Student: An arginine on one strand of our target, a DUF4286 domain-containing protein from Bdellovibrio, meets both a tryptophan and a glutamate of the starting nanobody.

The target is: MVTYIVQLAVRWETYPEYVEWLKNEHIAEVLALPGFIKAELCLRKGGAMEASSKDVKIIYTLKDEDAIKTYMSEYAMQMREKGLEKFSGQFSAQREVWLETINFTSK

The nanobody is: EVQLVESGGGLVQPGGSLTLSCAASGFTFSIFWMAWYRQAPGKKRELVAFILNNGLIYYMDSVKGRFTISRDNAKNSVYLQMNSLRAEDTAVYYCAAEANYELYPSWGQGTLVTVSS

The predicted pose of the binder on its target:
């Protein structure tokens, strides 16, 4: 299993619309791509208006290394362009890839 | 500010070798994803190879087995070793870095590789 993490900082004013776009459109589009298994959307509860931006994290689980290579070489730019078209200048992203993910589940 | 400076391009005969280098500055190099792209006259820029900060490597099919991408985090540099060069490898080669705050790679100015008899 491979883990792909997108850590986002979204401007305060844009955050509600950005999260709705993730929930209703973007995450589903990414999950439809080859080798994506699941996504977890991590949101902060509550929030103070002291910061100019708020954090959002998306954790994708992919089947294997070939899936992440395919995503990055064939699809990543298309998916990133969609965010840019809607929210240019309103967010930043930090991305990580973990090539070996071991999952633990309670019974 | 991300800065990328390519070097090592030149004129070489078919079957020859070149090593391209890219010196990077203005960011925390060790956590960035690095790539080489190329653009031949009249063609779109195409991805040649990438190397992630975790060591994952990709090559386009036409260069697999002939080109080797590597990085040296201590020197903030990425390299492309090009062997068994062919006429179709003639292009301007660009170093690219994927910046955390940008949706598109930052680009260098490019280095010309010409493979000709």
């Amino acid at each position: 299993m491979v883990t792909y993490i997108v850590q986002l900082a979204v401007r305060w004013e844009t955050y509600p619309e950005y999260v709705e776009w993730l929930k209703n459109e973007h995450i589903a589009e990414v999950l439809a791509l080859p080798g994506f298994i699941k996504a977890e959307l991590c949101l902060r509860k509550g929030g103070a208006m002291e910061a100019s931006s708020k954090d959002v994290k998306i954790i994708y689980t992919l089947k294997d290394e070939d899936a992440i290579k395919t995503y990055m070489s064939e699809y990543a730019m298309q998916m990133r362009e969609k965010g840019l078209e809607k929210f240019s200048g309103q967010f930043s992203a930090q991305r990580e890839v973990w090539l070996e993910t071991i999952n633990f589940t309670s019974k | 500010e991300v800065q990328l400076v390519e070097s090592g391009g030149g004129l070489v005969q078919p079957g020859g070798s070149l090593t391209l280098s890219c010196a990077a500055s203005g960011f925390t190099f060790s956590i960035f994803w690095m790539a080489w792209y190329r653009q031949a006259p009249g063609k779109k820029r195409e991805l040649v190879a990438f190397i992630l900060n975790n060591g994952l490597i990709y090559y386009m099919d036409s260069v697999k087995g002939r080109f080797t991408i590597s990085r040296d985090n201590a020197k903030n540099s990425v390299y492309l070793q090009m062997n068994s060069l062919r006429a179709e490898d003639t292009a301007v080669y660009y170093c690219a870095a994927e910046a955390n705050y940008e949706l598109y790679p930052s680009w260098g100015q490019g280095t010309l590789v010409t493979v000709s008899s």

Tutor: Every structure and binding change here is computed, with a model judging predicted interfaces, and none is measured. Each step is compared with the incumbent, the best design so far. Numbering runs sequentially along each chain.

Student: The binder's Leu56, in CDR2, rests against target Glu65, Lys69 and Leu99. What does Leu56→Met do?

Tutor: Predicted affinity is lower, and no reliable pose emerges. Perhaps branched leucine fits there better than a longer, flexible chain.

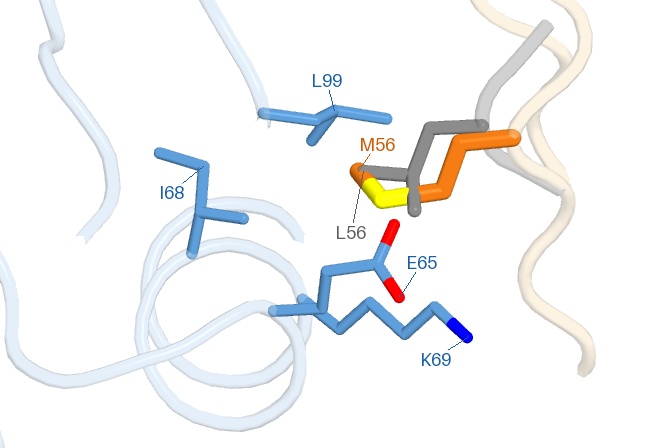
Leu56→Met, with the old side chain gray, the new orange, and target Glu65, Ile68, Lys69 and Leu99 blue. Each close-up shows one of several predicted models, with close polar atoms joined by dashes; some don't hold up in repeat predictions, and the text doesn't count them.

Student: And Trp33→Tyr + Ile57→Thr + Glu102→Asp? Trp33 covers target Met72, Arg95, Glu96 and Val97; the others graze Lys69 and Arg95, respectively.

Tutor: A predicted loss, with uncertain placement. Tyrosine may cover too little surface, but its effect isn't isolated.

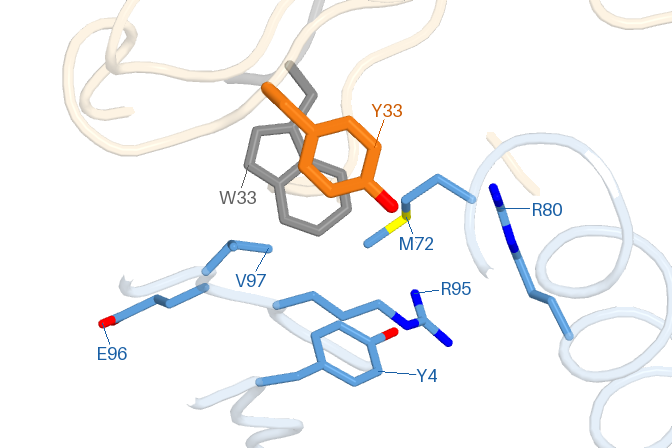
Trp33→Tyr near target Met72, Arg95 and Val97.

Student: Leu56→Gly + Leu103→Lys + Tyr104→Arg? In CDR3, Leu103 touches target Leu84 and Phe91, and Tyr104 touches Met77, Glu81 and Leu84.

Tutor: The predicted effect is negative. The pose is unresolved, though added positive charge might sit badly near target Arg80 and Arg95.

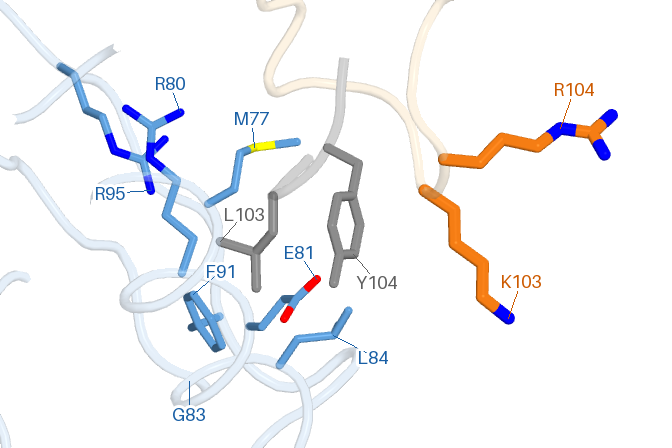
Leu103→Lys + Tyr104→Arg near target Arg80, Leu84 and Phe91.

Student: Ile31→Asn + Leu52→Thr + Asn54→Gln? Ile31 lacks a steady partner, Leu52 meets target Met72 and Val97, and Asn54 hydrogen-bonds to Val97's backbone and touches Leu99.

Tutor: Predicted affinity is lower, without a dependable pose. Losing hydrophobic surface or lengthening the amide could be responsible.

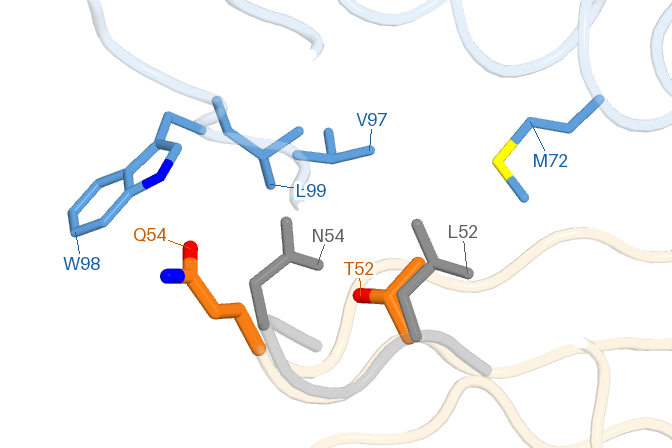
Leu52→Thr + Asn54→Gln near target Met72, Val97 and Leu99.

Student: What about Asn54→Asp alone, at that backbone bond?

Tutor: It brings a predicted loss and no trustworthy pose. Aspartate's side chain cannot donate a hydrogen bond, which the target backbone may need.

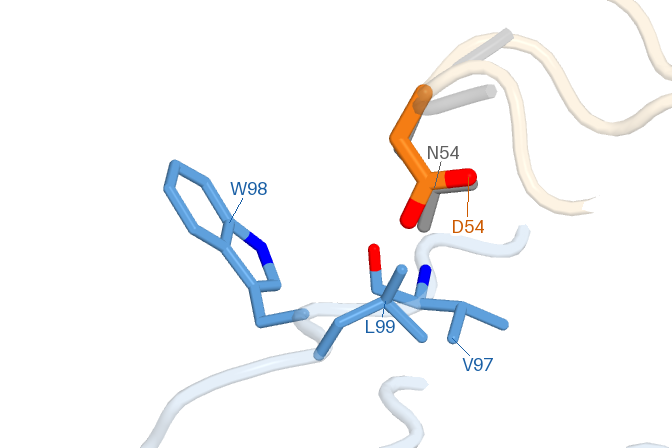
Asn54→Asp near target Val97, Trp98 and Leu99.

Student: Trp33→Val + Leu56→Asn + Leu103→Trp alters the residues lying on target Met72, Leu99 and Phe91. How does it fare?

Tutor: The predicted effect is negative. With several hydrophobic contacts changed and placement uncertain, no single swap takes the blame.

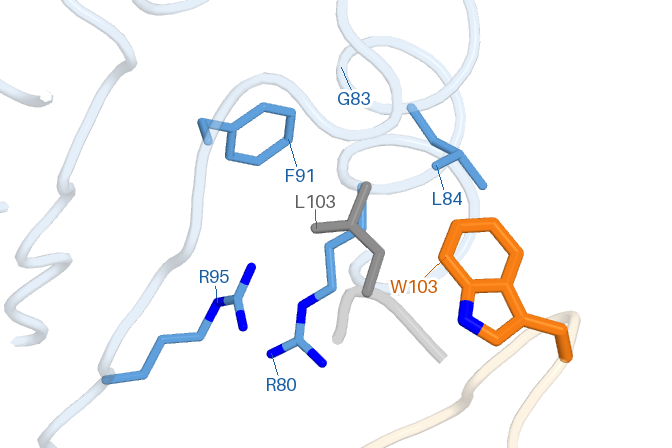
Leu103→Trp near target Leu84, Phe91 and Arg95.

Student: Trp33→Tyr + Glu98→Leu + Tyr101→Ser? Besides the tryptophan, this replaces Glu98, salt-bridged to target Arg80 and Arg95, and Tyr101, against target Ser92.

Tutor: A predicted loss, with no settled pose. Removing the arginines' charge partner plausibly contributes.

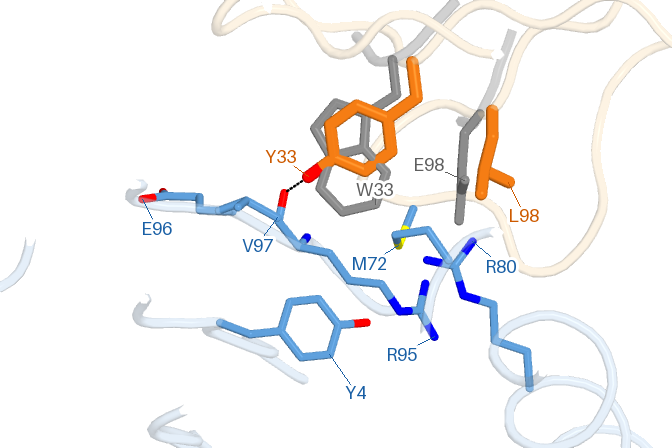
Trp33→Tyr + Glu98→Leu near target Met72, Arg80 and Arg95.

Student: Leu103→Glu, where leucine leans on target Leu84 and Phe91?

Tutor: Predicted affinity is higher, making this the incumbent. Glutamate keeps both contacts and adds a salt bridge to target Arg95. Its methylenes probably supply the packing while its charged tip complements the arginine.

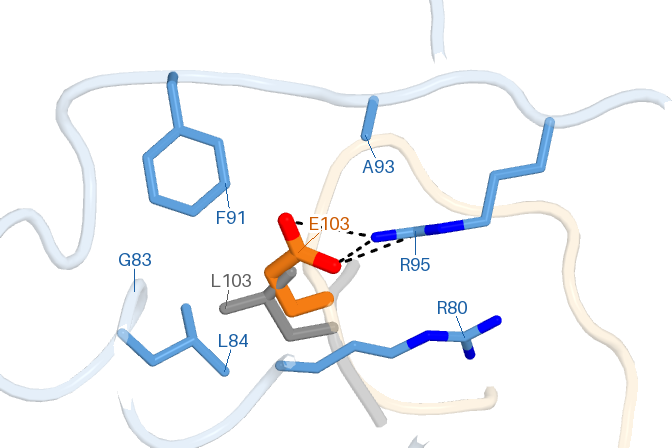
Leu103→Glu near target Leu84, Phe91 and Arg95.

Student: Ile57→Thr + Glu98→Leu + Tyr104→Pro? Here they respectively brush target Lys69, pair with Arg80, and cover Met77 and Leu84.

Tutor: The predicted loss is large, and the pose unreliable. Leucine cannot form the salt bridge, and proline may distort CDR3.

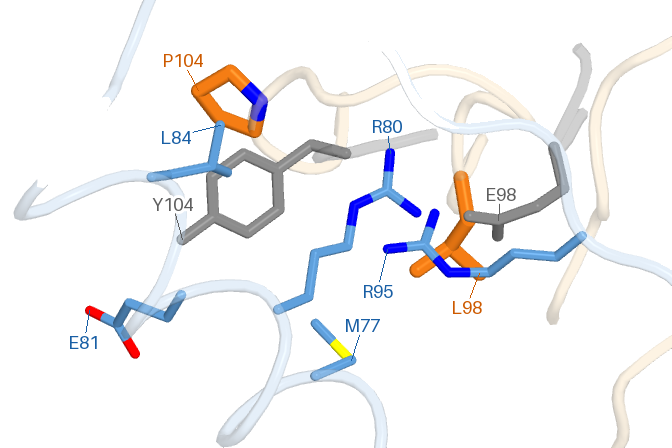
Glu98→Leu + Tyr104→Pro near target Met77, Arg80 and Leu84.

Student: Trp33→Leu alone, over target Met72 and the strand from Arg95 to Val97?

Tutor: Predicted affinity is much lower, with no convincing placement. This design seems to need the broad indole ring, consistent with the steps containing tyrosine or valine there.

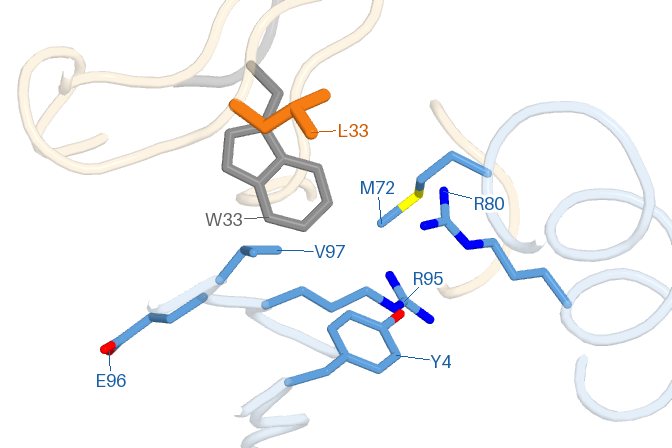
Trp33→Leu near target Met72, Arg95 and Val97.

Student: Asn100→Gln, where asparagine only skims target Ala93?

Tutor: Predicted affinity is about unchanged, so the incumbent stays. Glutamine finds no lasting partner, and there was apparently little to lose.

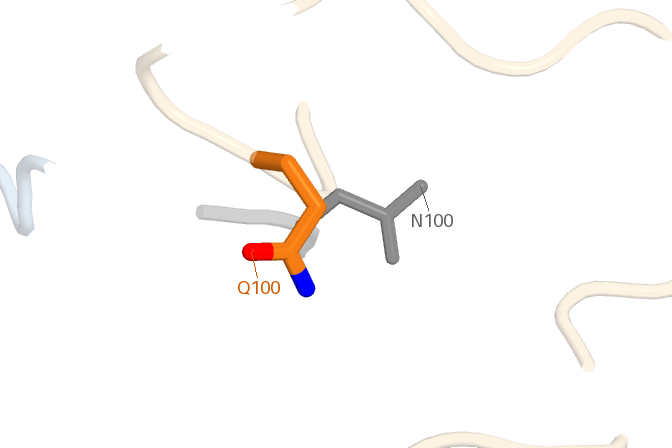
Asn100→Gln, with no target residue close enough to draw.

Student: Asn53→Asp + Asn100→Gln + Tyr101→Gly? Asn53 has no stable contact, while Tyr101 touches target Ser92 and bonds backbone to backbone with Ala93.

Tutor: A predicted gain, and all three carry forward. Gln100 now lies against target Gln94, Gly101 keeps the backbone bond, which needs no side chain, and Asp53 stays unengaged. Glycine might let the loop settle differently, but the credit belongs to the combination.

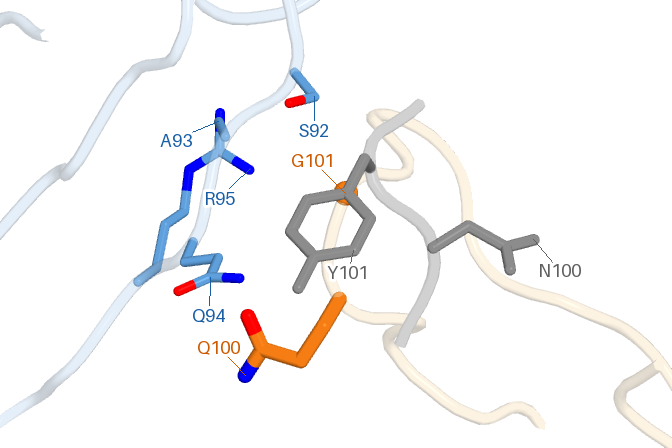
Asn100→Gln + Tyr101→Gly near target Ser92, Ala93 and Gln94.

Student: Glu98→Gly + Glu102→Arg + Tyr104→Phe? The first pairs with target Arg80, the second grazes Ala93 and Arg95, and the third meets Leu84.

Tutor: The predicted effect is strongly negative, leaving no credible pose. Removing two acids and adding a base probably suits the target's arginines poorly.

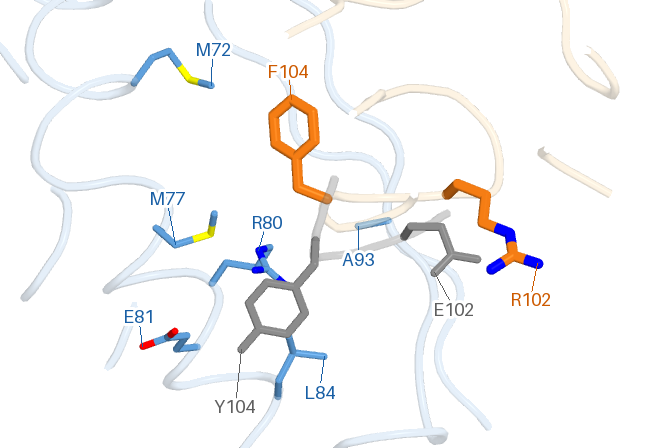
Glu102→Arg + Tyr104→Phe near target Arg80, Leu84 and Ala93.

Student: Phe29→Ser, at a CDR1 position without steady target contact?

Tutor: Predicted affinity is much higher, and this becomes the incumbent. Ser29 has no steady contact either, but its neighbours change roles. The binder's Phe32 now sits on target Met72, Arg95 and Val97, while its Trp33 leaves Arg95, Glu96 and Val97. Removing the bulky ring may free CDR1 to rearrange.

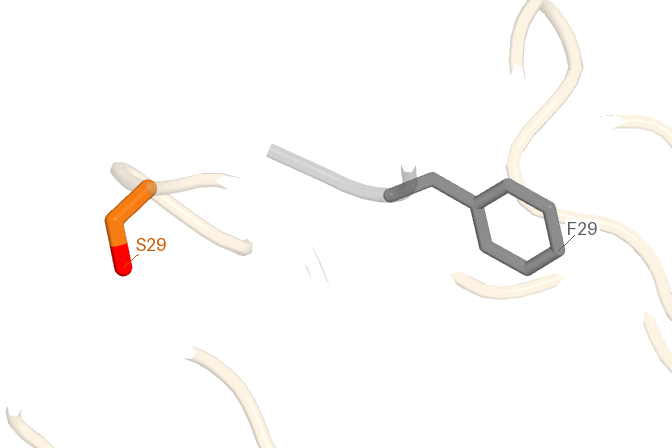
Phe29→Ser, with no target residue close enough to draw.

Student: Leu56→Asn alone, against target Glu65, Lys69 and Leu99?

Tutor: That gives a large predicted loss. Asparagine keeps Lys69 and Leu99 but loses Glu65, and binder Asn54 slips off Leu99, although binder Glu98 gains a bridge to target Arg95. Leucine's nonpolar shape seems to matter, as methionine also suggests.

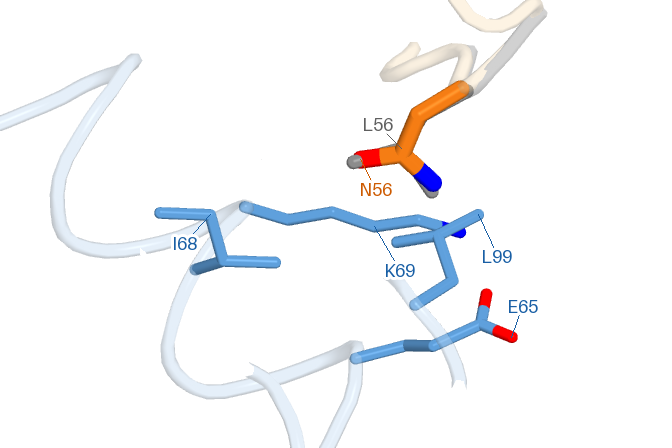
Leu56→Asn near target Glu65, Lys69 and Leu99.

Student: Ile57→Thr, whose backbone now hydrogen-bonds to target Lys69?

Tutor: The predicted effect is roughly neutral, and isoleucine stays. The bond fades to a glancing touch; the contacts don't explain why that costs so little.

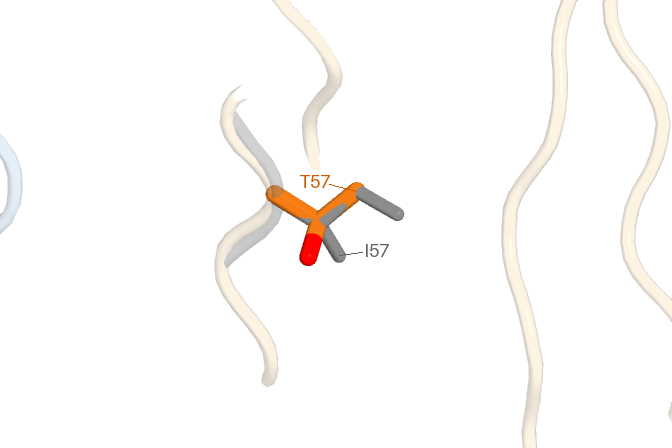
Ile57→Thr, with no target residue close enough to draw.

Student: Glu98→Leu + Glu103→Pro + Tyr104→Pro? Glu98 pairs with target Arg80, the other two touch Leu84, and Glu103 also hydrogen-bonds to target Ser88 and Gly89's backbone.

Tutor: Predicted affinity is lower. Leu98 rests on target Arg80 and Arg95, both prolines touch Leu84, and Pro103 reaches Phe91. The glutamates' polar bonds vanish, as do binder Asn54's contact with target Leu99 and Ile57's bond to target Lys69. Packing alone apparently doesn't compensate.

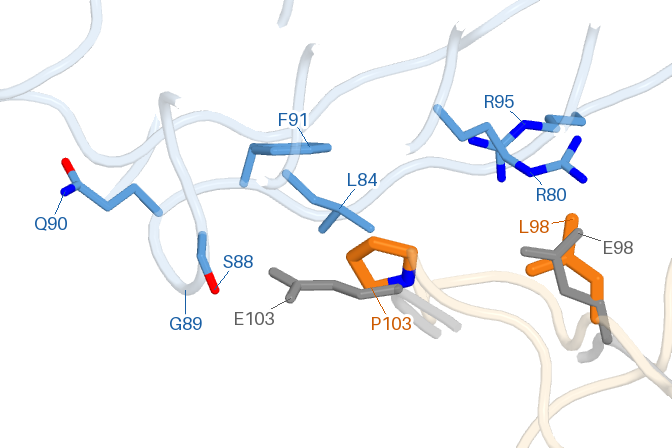
Glu98→Leu + Glu103→Pro near target Arg80, Leu84, Ser88 and Arg95.

Student: Which design comes out best?

Tutor: The one carrying Phe29→Ser + Asn53→Asp + Asn100→Gln + Tyr101→Gly + Leu103→Glu, with a confidently modelled interface and predicted affinity far higher than at the start.

Its sequence is: EVQLVESGGGLVQPGGSLTLSCAASGFTSSIFWMAWYRQAPGKKRELVAFILDNGLIYYMDSVKGRFTISRDNAKNSVYLQMNSLRAEDTAVYYCAAEAQGEEYPSWGQGTLVTVSS

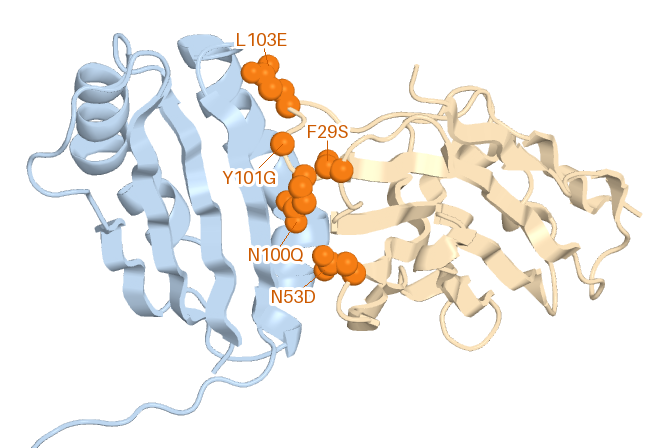
The final complex, with the target pale blue, the binder pale orange, and side chains differing from the start as orange spheres.

Student: So what does this target want from a binder?

Tutor: The predictions favor hydrophobic cover over its helices and strand: binder Phe32 and Phe50 on target Met72, Trp33 on Met77, Leu52 on Val97, and Leu56 between Glu65, Lys69 and Leu99. Serine at binder position 29 appears to help indirectly, by repositioning the CDR1 aromatics.

They also favor specific polar partners: binder Asn54 for target Val97's backbone, Glu98 for Arg80, and Glu103, which ends up bonding to Ser88 and Gly89 rather than Arg95. Binder Gln100 and Gly101 hydrogen-bond to the target strand's backbone.

They disfavor leucine at binder position 33, aspartate at 54, and methionine or asparagine at 56. Stripping CDR3's acids or adding bases or prolines there also looks unfavorable, though that evidence comes only from combined swaps.